Q: The target is ribosomal-protein-alanine N-acetyltransferase from a Deltaproteobacteria bacterium: MAEMDREIGKIVQLRQFQLNDLEQVLMIERQSFRTPWSREMFLKELELDFAYNRVAELKNDKGIAGYIFCWLVLTEATVLSLAVREDLRRQGLALYILETAFDDFKHKGIKEVWLEVRQTNVPARALYTRLGFEQVGIRPKYYYDSNEDAIVMRKALE

The starting minibinder has 63 residues: MSEFEKIALEVRRRLPDLPPSDRANAAVKLGLSKTPEEVKEASDEEIREAAERHRRWRGGGRA

The predicted pose of the binder on its target:
């Protein structure tokens, strides 16, 4: 097993998203995205058996540092949303969340991970390339809030 | 196999060229109102519309 970033693992743990996380998740969502998910959209994820919904919880005060929401469908995972609390960015949290999720996906029989990312989101695209994602397509004018293209990326899991 | 998985398999069988996110969006949207058997009776166009409508509602991927 690839070694997790031991420093990040000392300050957060990734765990199941729960109803009482909702207000903190909404706060992060609104600071992170131009068109945030609504409360109802997050509540819907709690109802879906195929949803993989995790929060990165700070060990010291139980605050939420970030989250990942995915759908696990057949042997394919789709990353729907990934965010890190603004004041905690650039500390390796997104990397930690994704690597932890990939290990979970492998144990669940997932063979590949897919995502869409804004063409202009250069830092995210670099992170995904570092994690072994490759660009496999472009969806023109995919994001309605900006008419921006999406880059479709795929990672094979071993 | 769950009802969702049966729907997801039917969508993949019929529309294998759709991106996985679109196939998943279709399966979620169709599963809100249809049994797997009813999905088998839906047209390919209806399945594609379900994917697009759910994607518009959920928004694009924001990874």
């Amino acid at each position: 097993m690839a070694e997790m970033d031991r420093e990040i693992g000392k300050i957060v743990q990734l765990r199941q998203f729960q109803l009482n996380d909702l207000e903190q998740v909404l706060m992060i969502e609104r600071q992170s995205f131009r068109t945030p998910w609504s409360r109802e959209m997050f509540l819907k994820e709690l109802e879906l058996d195929f949803a993989y919904n995790r929060v990165a919880e700070l060990k010291n005060d139980k605050g939420i540092a970030g989250y990942i929401f995915c759908w696990l469908v057949l042997t394919e995972a789709t990353v729907l949303s990934l965010a890190v609390r603004e004041d905690l960015r650039r500390q390796g949290l997104a990397l930690y969340i994704l690597e932890t999720a990939f290990d979970d996906f492998k144990h669940k029989g997932i063979k590949e991970v897919w995502l869409e990312v804004r063409q202009t989101n250069v830092p995210a695209r670099a992170l995904y390339t570092r994690l072994g994602f490759e660009q496999v397509g472009i969806r023109p004018k995919y994001y309605y809030d900006s008419n921006e293209d999406a880059i479709v990326m795929r990672k094979a899991l071993e | 196999m769950s009802e969702f998985e049966k729907i997801a398999l039917e969508v993949r069988r019929r529309l294998p060229d759709l991106p996985p996110s679109d196939r998943a969006n279709a399966a979620v949207k169709l599963g809100l109102s249809k049994t797997p058997e009813e999905v088998k009776e839906a047209s390919d166009e209806e399945i594609r519309e379900a994917a697009e409508r759910h994607r518009r509602w959920r928004g694009g991927g924001r990874a």

What is the site like?

A: It combines aromatic target residues, including W37, F50, W71 and Y142 to Y144, with aliphatic V73 and L74 and charged E29, E76, E116 and R139. Every structure and effect on binding here comes from computation, not experiment.

Q: In the binder, do E to K at position 52 and G to A at position 61 weaken binding?

A: Yes, predicted binding weakens. Position 52 gives up only a faint contact with target Y144, but position 61 loses its backbone hydrogen bonds to target E116 and Y143, and the binder shifts. Those bonds may be the greater loss.

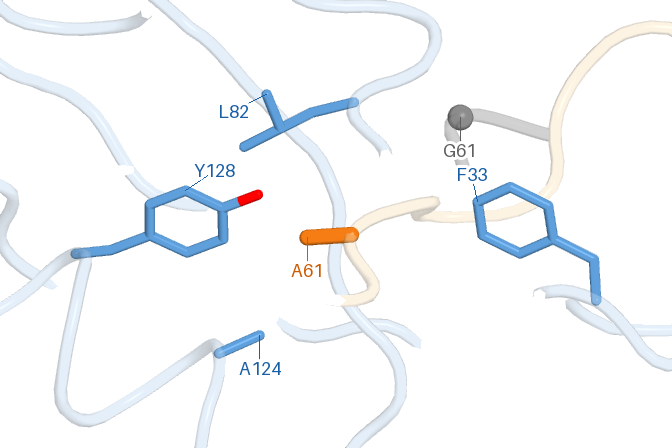
G to A at position 61 near target F33, L82 and Y128, with the old binder overlaid on the new pose, the old residue gray, the new orange and the target's blue. Throughout, dashed lines are the polar contacts of just the one model drawn; the description keeps to bonds found in a majority of the models.

Q: Do F to L at position 4 and G to F at position 61 reduce the binder's hold?

A: Yes, the modelled hold falls sharply. Binder L4 keeps target F50 but loses V73. Binder F61 lies against target W71, T78 and L80 but no longer bonds to E116, so its added packing apparently does not compensate.

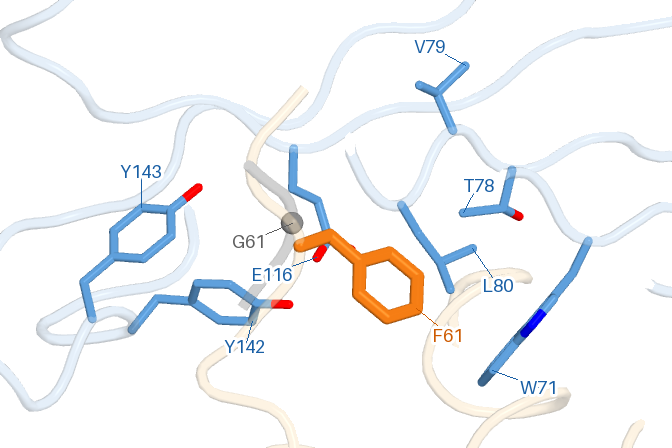
G to F at position 61, with target W71, T78, L80 and E116.

Q: Would you expect A to Q at position 8 and R to Q at position 12 to loosen the hold?

A: Yes, it is predicted to loosen greatly. Both original residues rest on target L74. Binder Q8 meets target V73 instead, and binder Q12 only grazes the surface, suggesting that covering this hydrophobic leucine matters.

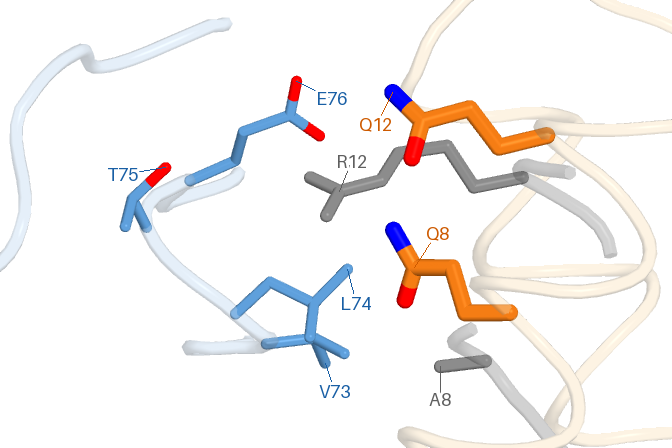
A to Q at position 8 and R to Q at position 12, with target V73 and L74.

Q: Do R to Q at position 23 and A to M at position 63 weaken or strengthen binding?

A: They weaken it in the model. Neutral binder Q23 loses the salt bridge to target E76, though binder R12 forms one. At the binder's tip, methionine leaves target V79 and L115 for L82, A124 and L127. Either mutation could be responsible.

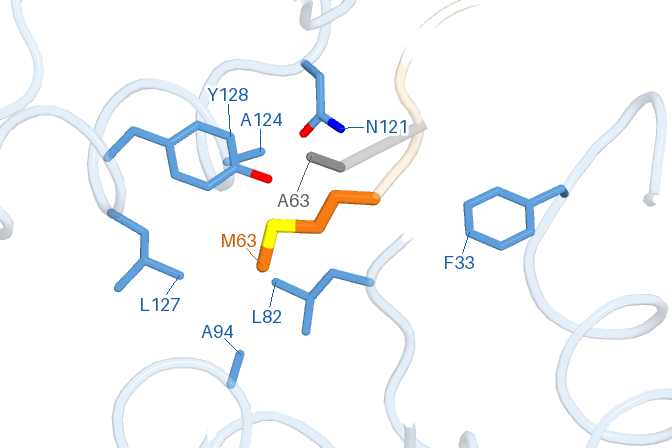
A to M at position 63, with target L82, A124, L127 and Y128.

Q: With P to M at position 19 and R to M at position 56, should the binder improve?

A: No, expect a decline. Binder M19, in a loop, reaches target V152. Binder M56 still touches target Y144 but lacks arginine's hydrogen bond to it, and the binder repositions.

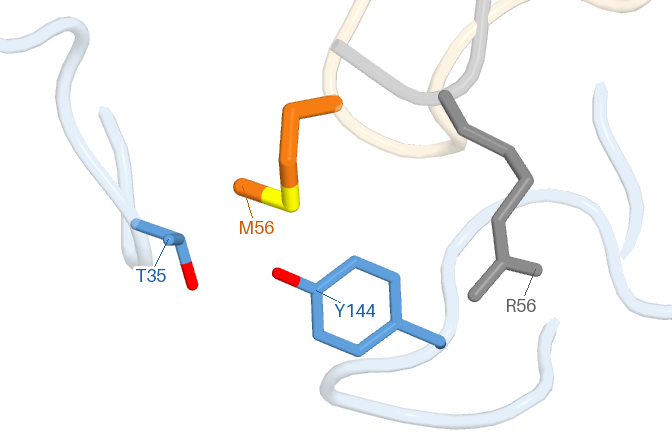
R to M at position 56 near target T35 and Y144, with the old binder overlaid on the new pose.

Q: Are R to V at position 56 and W to F at position 57 neutral for binding?

A: No, they are predicted to be very detrimental. These smaller helix 4 residues give up the hydrogen bond to target Y144 and the packing against M41 and K44. The pose moves, and binder R58 loses its backbone bond to target W37.

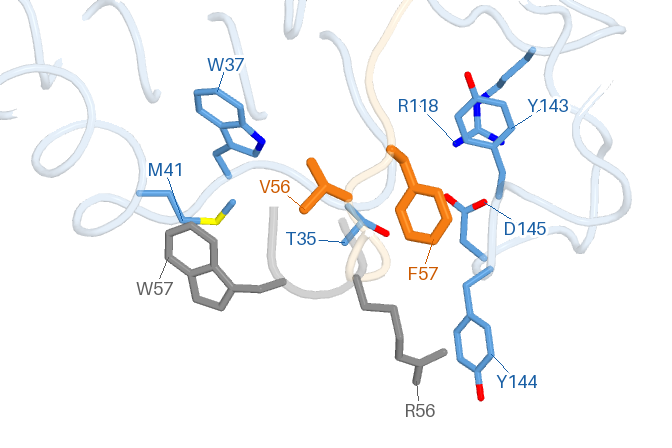
R to V at position 56 and W to F at position 57 near target W37, M41 and Y144, with the old binder overlaid on the new pose.

Q: Do D to N at position 17 and G to S at position 61 weaken binding?

A: No, predicted binding strengthens, and this design becomes the running best. Position 17 has no lasting target contact either way. Binder S61 bonds through its backbone to target Y142 and Y143, while its small hydroxyl reaches the backbone of target E116, making serine the likelier contributor.

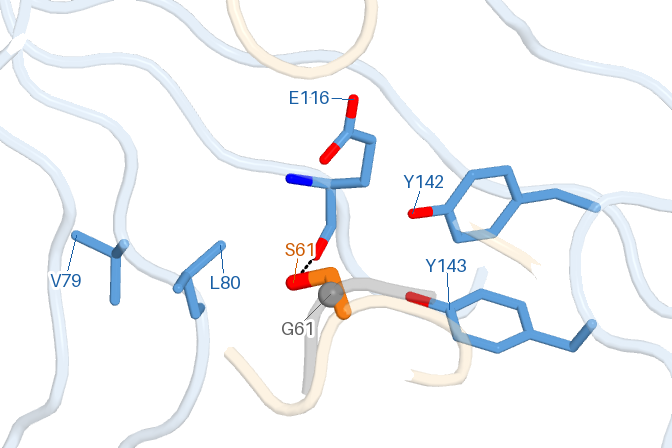
G to S at position 61, with target E116, Y142 and Y143.

Q: Do P to Y at position 20 and A to K at position 63 reduce that design's hold?

A: Yes, the computed hold is much reduced. Binder Y20 retains target E76 and W114 and adds hydrogen bonds, but binder K63 leaves target V79 and L115 for F33 and R34 as the pose shifts. A long, charged side chain probably suits alanine's hydrophobic niche poorly.

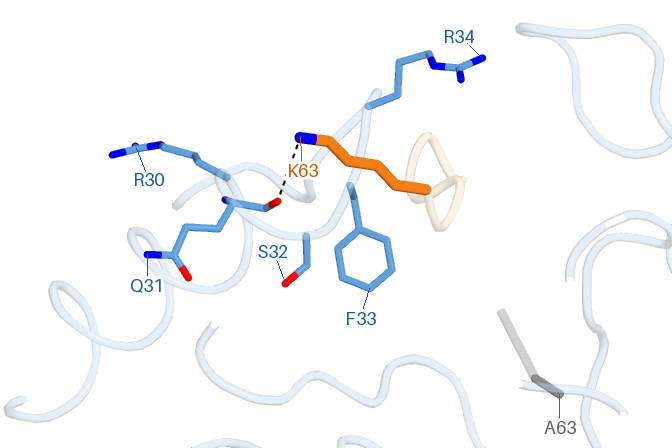
A to K at position 63 near target S32, F33 and R34, with the old binder overlaid on the new pose.

Q: Would you expect P to A at position 19 and S to K at position 61 to loosen the hold?

A: Yes, expect a much looser hold. Binder A19 only brushes target R139, where proline packed. Binder K61 loses all of serine's hydrogen bonds and finds no stable partner, perhaps because it is too long.

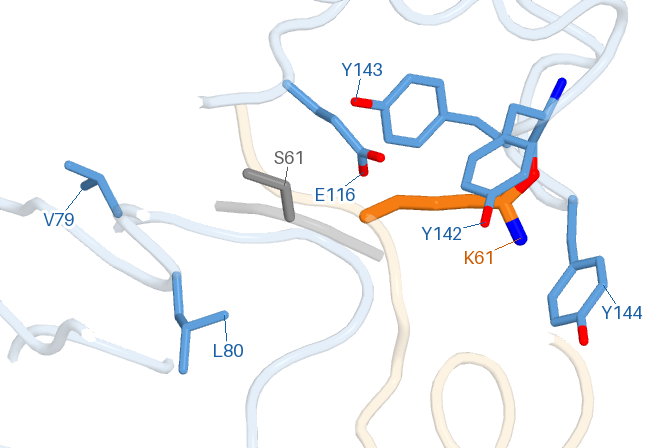
S to K at position 61, with target E116, Y142 and Y143.

Q: Do F to V at position 4 and V to I at position 28 weaken or strengthen binding?

A: They weaken predicted binding. Binder I28 keeps target F50 and W71. However, the smaller binder V4 loses target V73, and binder A8 and R12 come off target L74, which points toward poorer helix 1 packing.

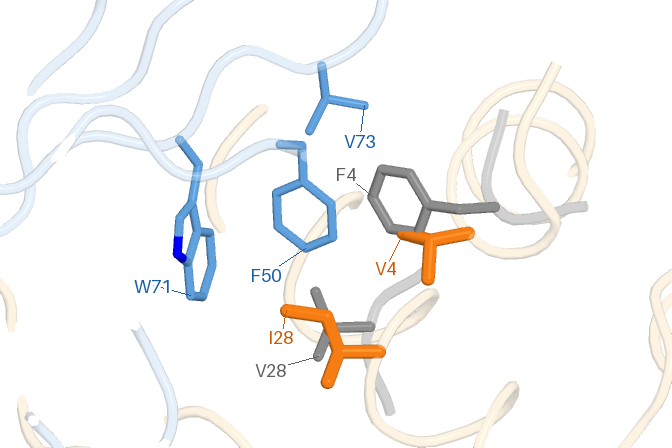
F to V at position 4 and V to I at position 28, with target F50, W71 and V73.

Q: If we introduce G to L at position 31 and R to L at position 58, should the binder improve?

A: Yes, improvement is expected, and both join the running best. Binder L31 adds a light touch on target F50. Binder L58 loses target L80 but keeps W37 and W71, rings that plausibly suit a nonpolar neighbor. Binder S61 also gains a bond to the backbone of target V79.

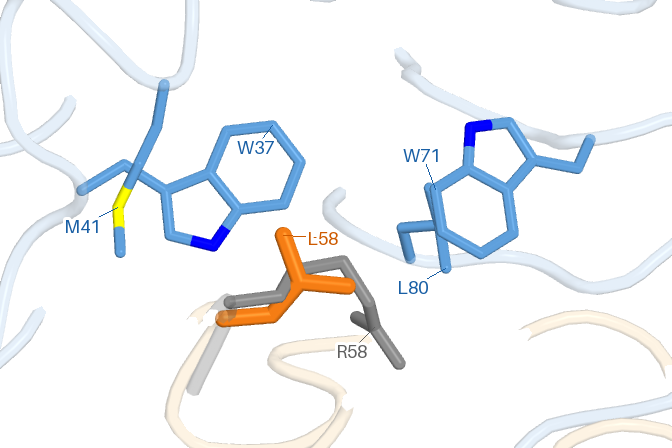
R to L at position 58, with target W37, W71 and L80.

Q: Are E to D at position 5 and L to A at position 9 neutral?

A: Yes, about neutral in the model, so neither is kept. Position 5 skims target L74 either way, while position 9 loses most of its contact there. A new salt bridge from binder R12 to target E76 may offset that.

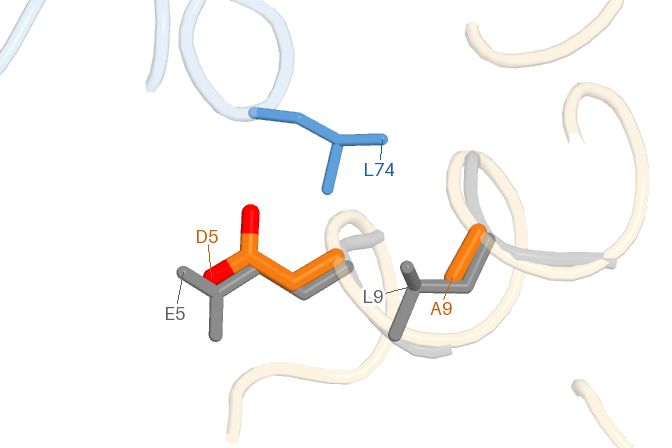
E to D at position 5 and L to A at position 9, with target L74.

Q: Do E to D at position 5 and V to A at position 28 weaken binding?

A: No, predicted binding looks unaffected, and the running best stands. Position 5 remains peripheral, and binder A28 still reaches target F50 and W71, so valine's extra bulk seems dispensable.

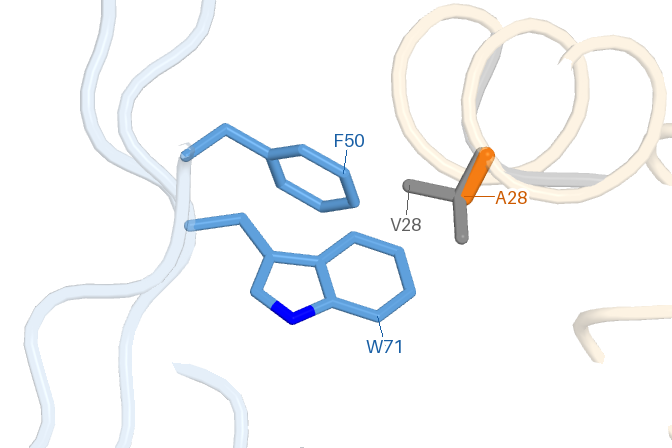
V to A at position 28, with target F50 and W71.

Q: Do H to M at position 54 and W to R at position 57 reduce the hold?

A: No, the modelled hold becomes firmer, and both enter the running best. In helix 4, position 54 still meets target W71 and position 57 still meets target M41. Binder P19 gains contact with target R139, but the contacts do not clearly explain the improvement.

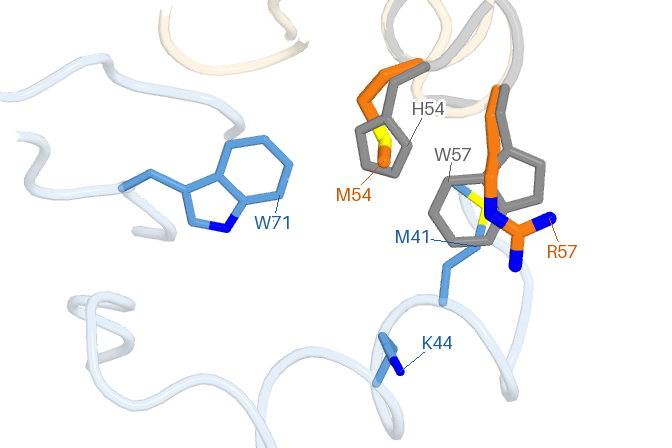
H to M at position 54 and W to R at position 57, with target M41, K44 and W71.

Q: Would you expect R to F at position 56 and A to Q at position 63 to loosen the hold?

A: Yes, the prediction is far looser. Binder F56 loses target Y144, and the larger, polar binder Q63 keeps target Y128 but loses hydrophobic V79 and L115. The binder also shifts.

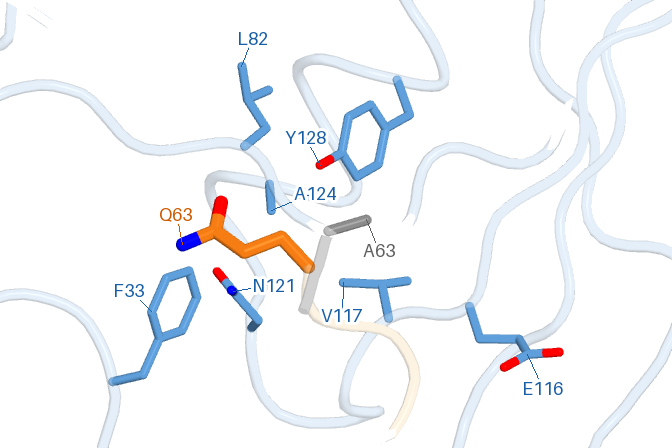
A to Q at position 63, with target L82, N121 and Y128.

Q: Do E to D at position 5 and L to E at position 32 weaken or strengthen binding?

A: Neither; computed binding is steady, and they are not carried forward. Binder D5 stays marginal. Binder E32 loses leucine's packing against target K44 and forms no lasting salt bridge, despite the opposite charges.

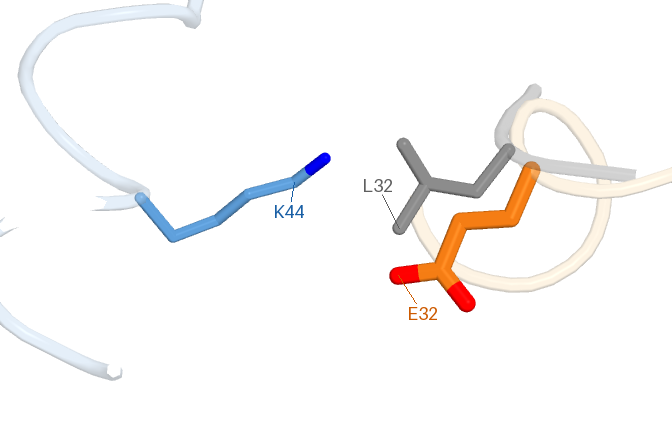
L to E at position 32, with target K44.

Q: With A to F at position 24 and L to F at position 32, should the binder improve?

A: No, expect a steep decline. Position 32 keeps target K44. Binder F24 spreads from target V73 onto W71, E76, A77 and T78, but binder A8 and R12 lose target L74, and binder P20 loses target E76. The ring may wedge these neighbors away.

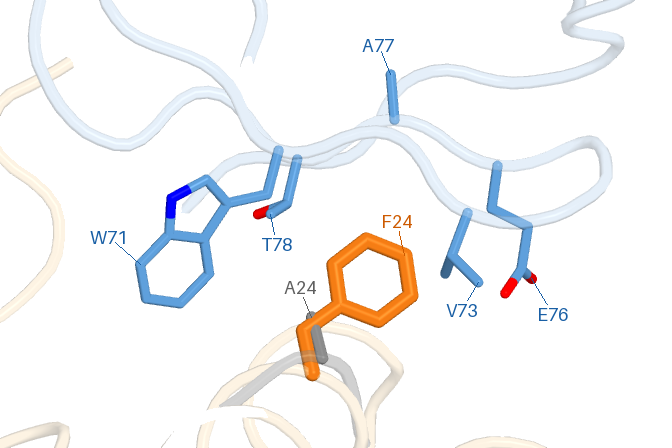
A to F at position 24, with target W71, V73, E76 and T78.

Q: Which design is best overall?

A: The one carrying N17, L31, M54, R57, L58 and S61, predicted to bind far better than the start, with a confidently modelled interface: MSEFEKIALEVRRRLPNLPPSDRANAAVKLLLSKTPEEVKEASDEEIREAAERMRRRLGGSRA

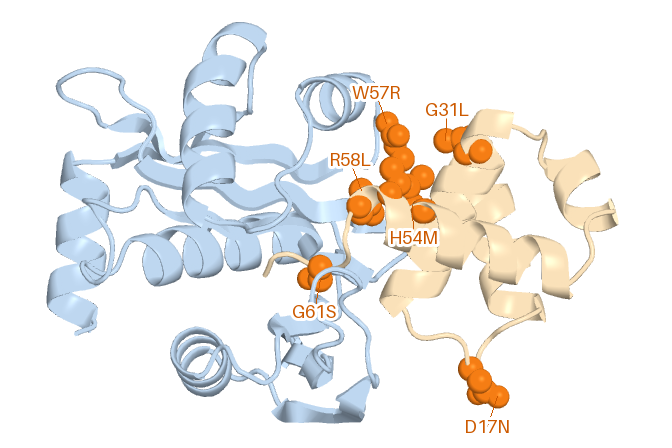
The final complex, with the target pale blue, the binder pale orange and side chains that differ from the start as orange spheres.

Q: What does this target want from a binder?

A: The predictions favor a closely fitted binder tail: serine at 61 for hydrogen bonds, and small alanine at 63 against target V79, L115 and Y128. Binder R62, never varied, pairs with target E29. In helix 4, they favor arginine at 56 beside target Y144, arginine at 57 on target M41, and nonpolar residues at 54 and 58 on target W71.

Elsewhere, they favor binder F4, A8 and R12 covering target F50, V73 and L74, small residues at 24 and 28, and leucine at 31. Binder S21, D22 and R23 provide polar partners for target E116, R139 and E76.

They argue against bulk at 24, 61 or 63, even when it adds contacts, and against uncovering target L74. Because the mutations come in pairs, each single-position preference remains an inference.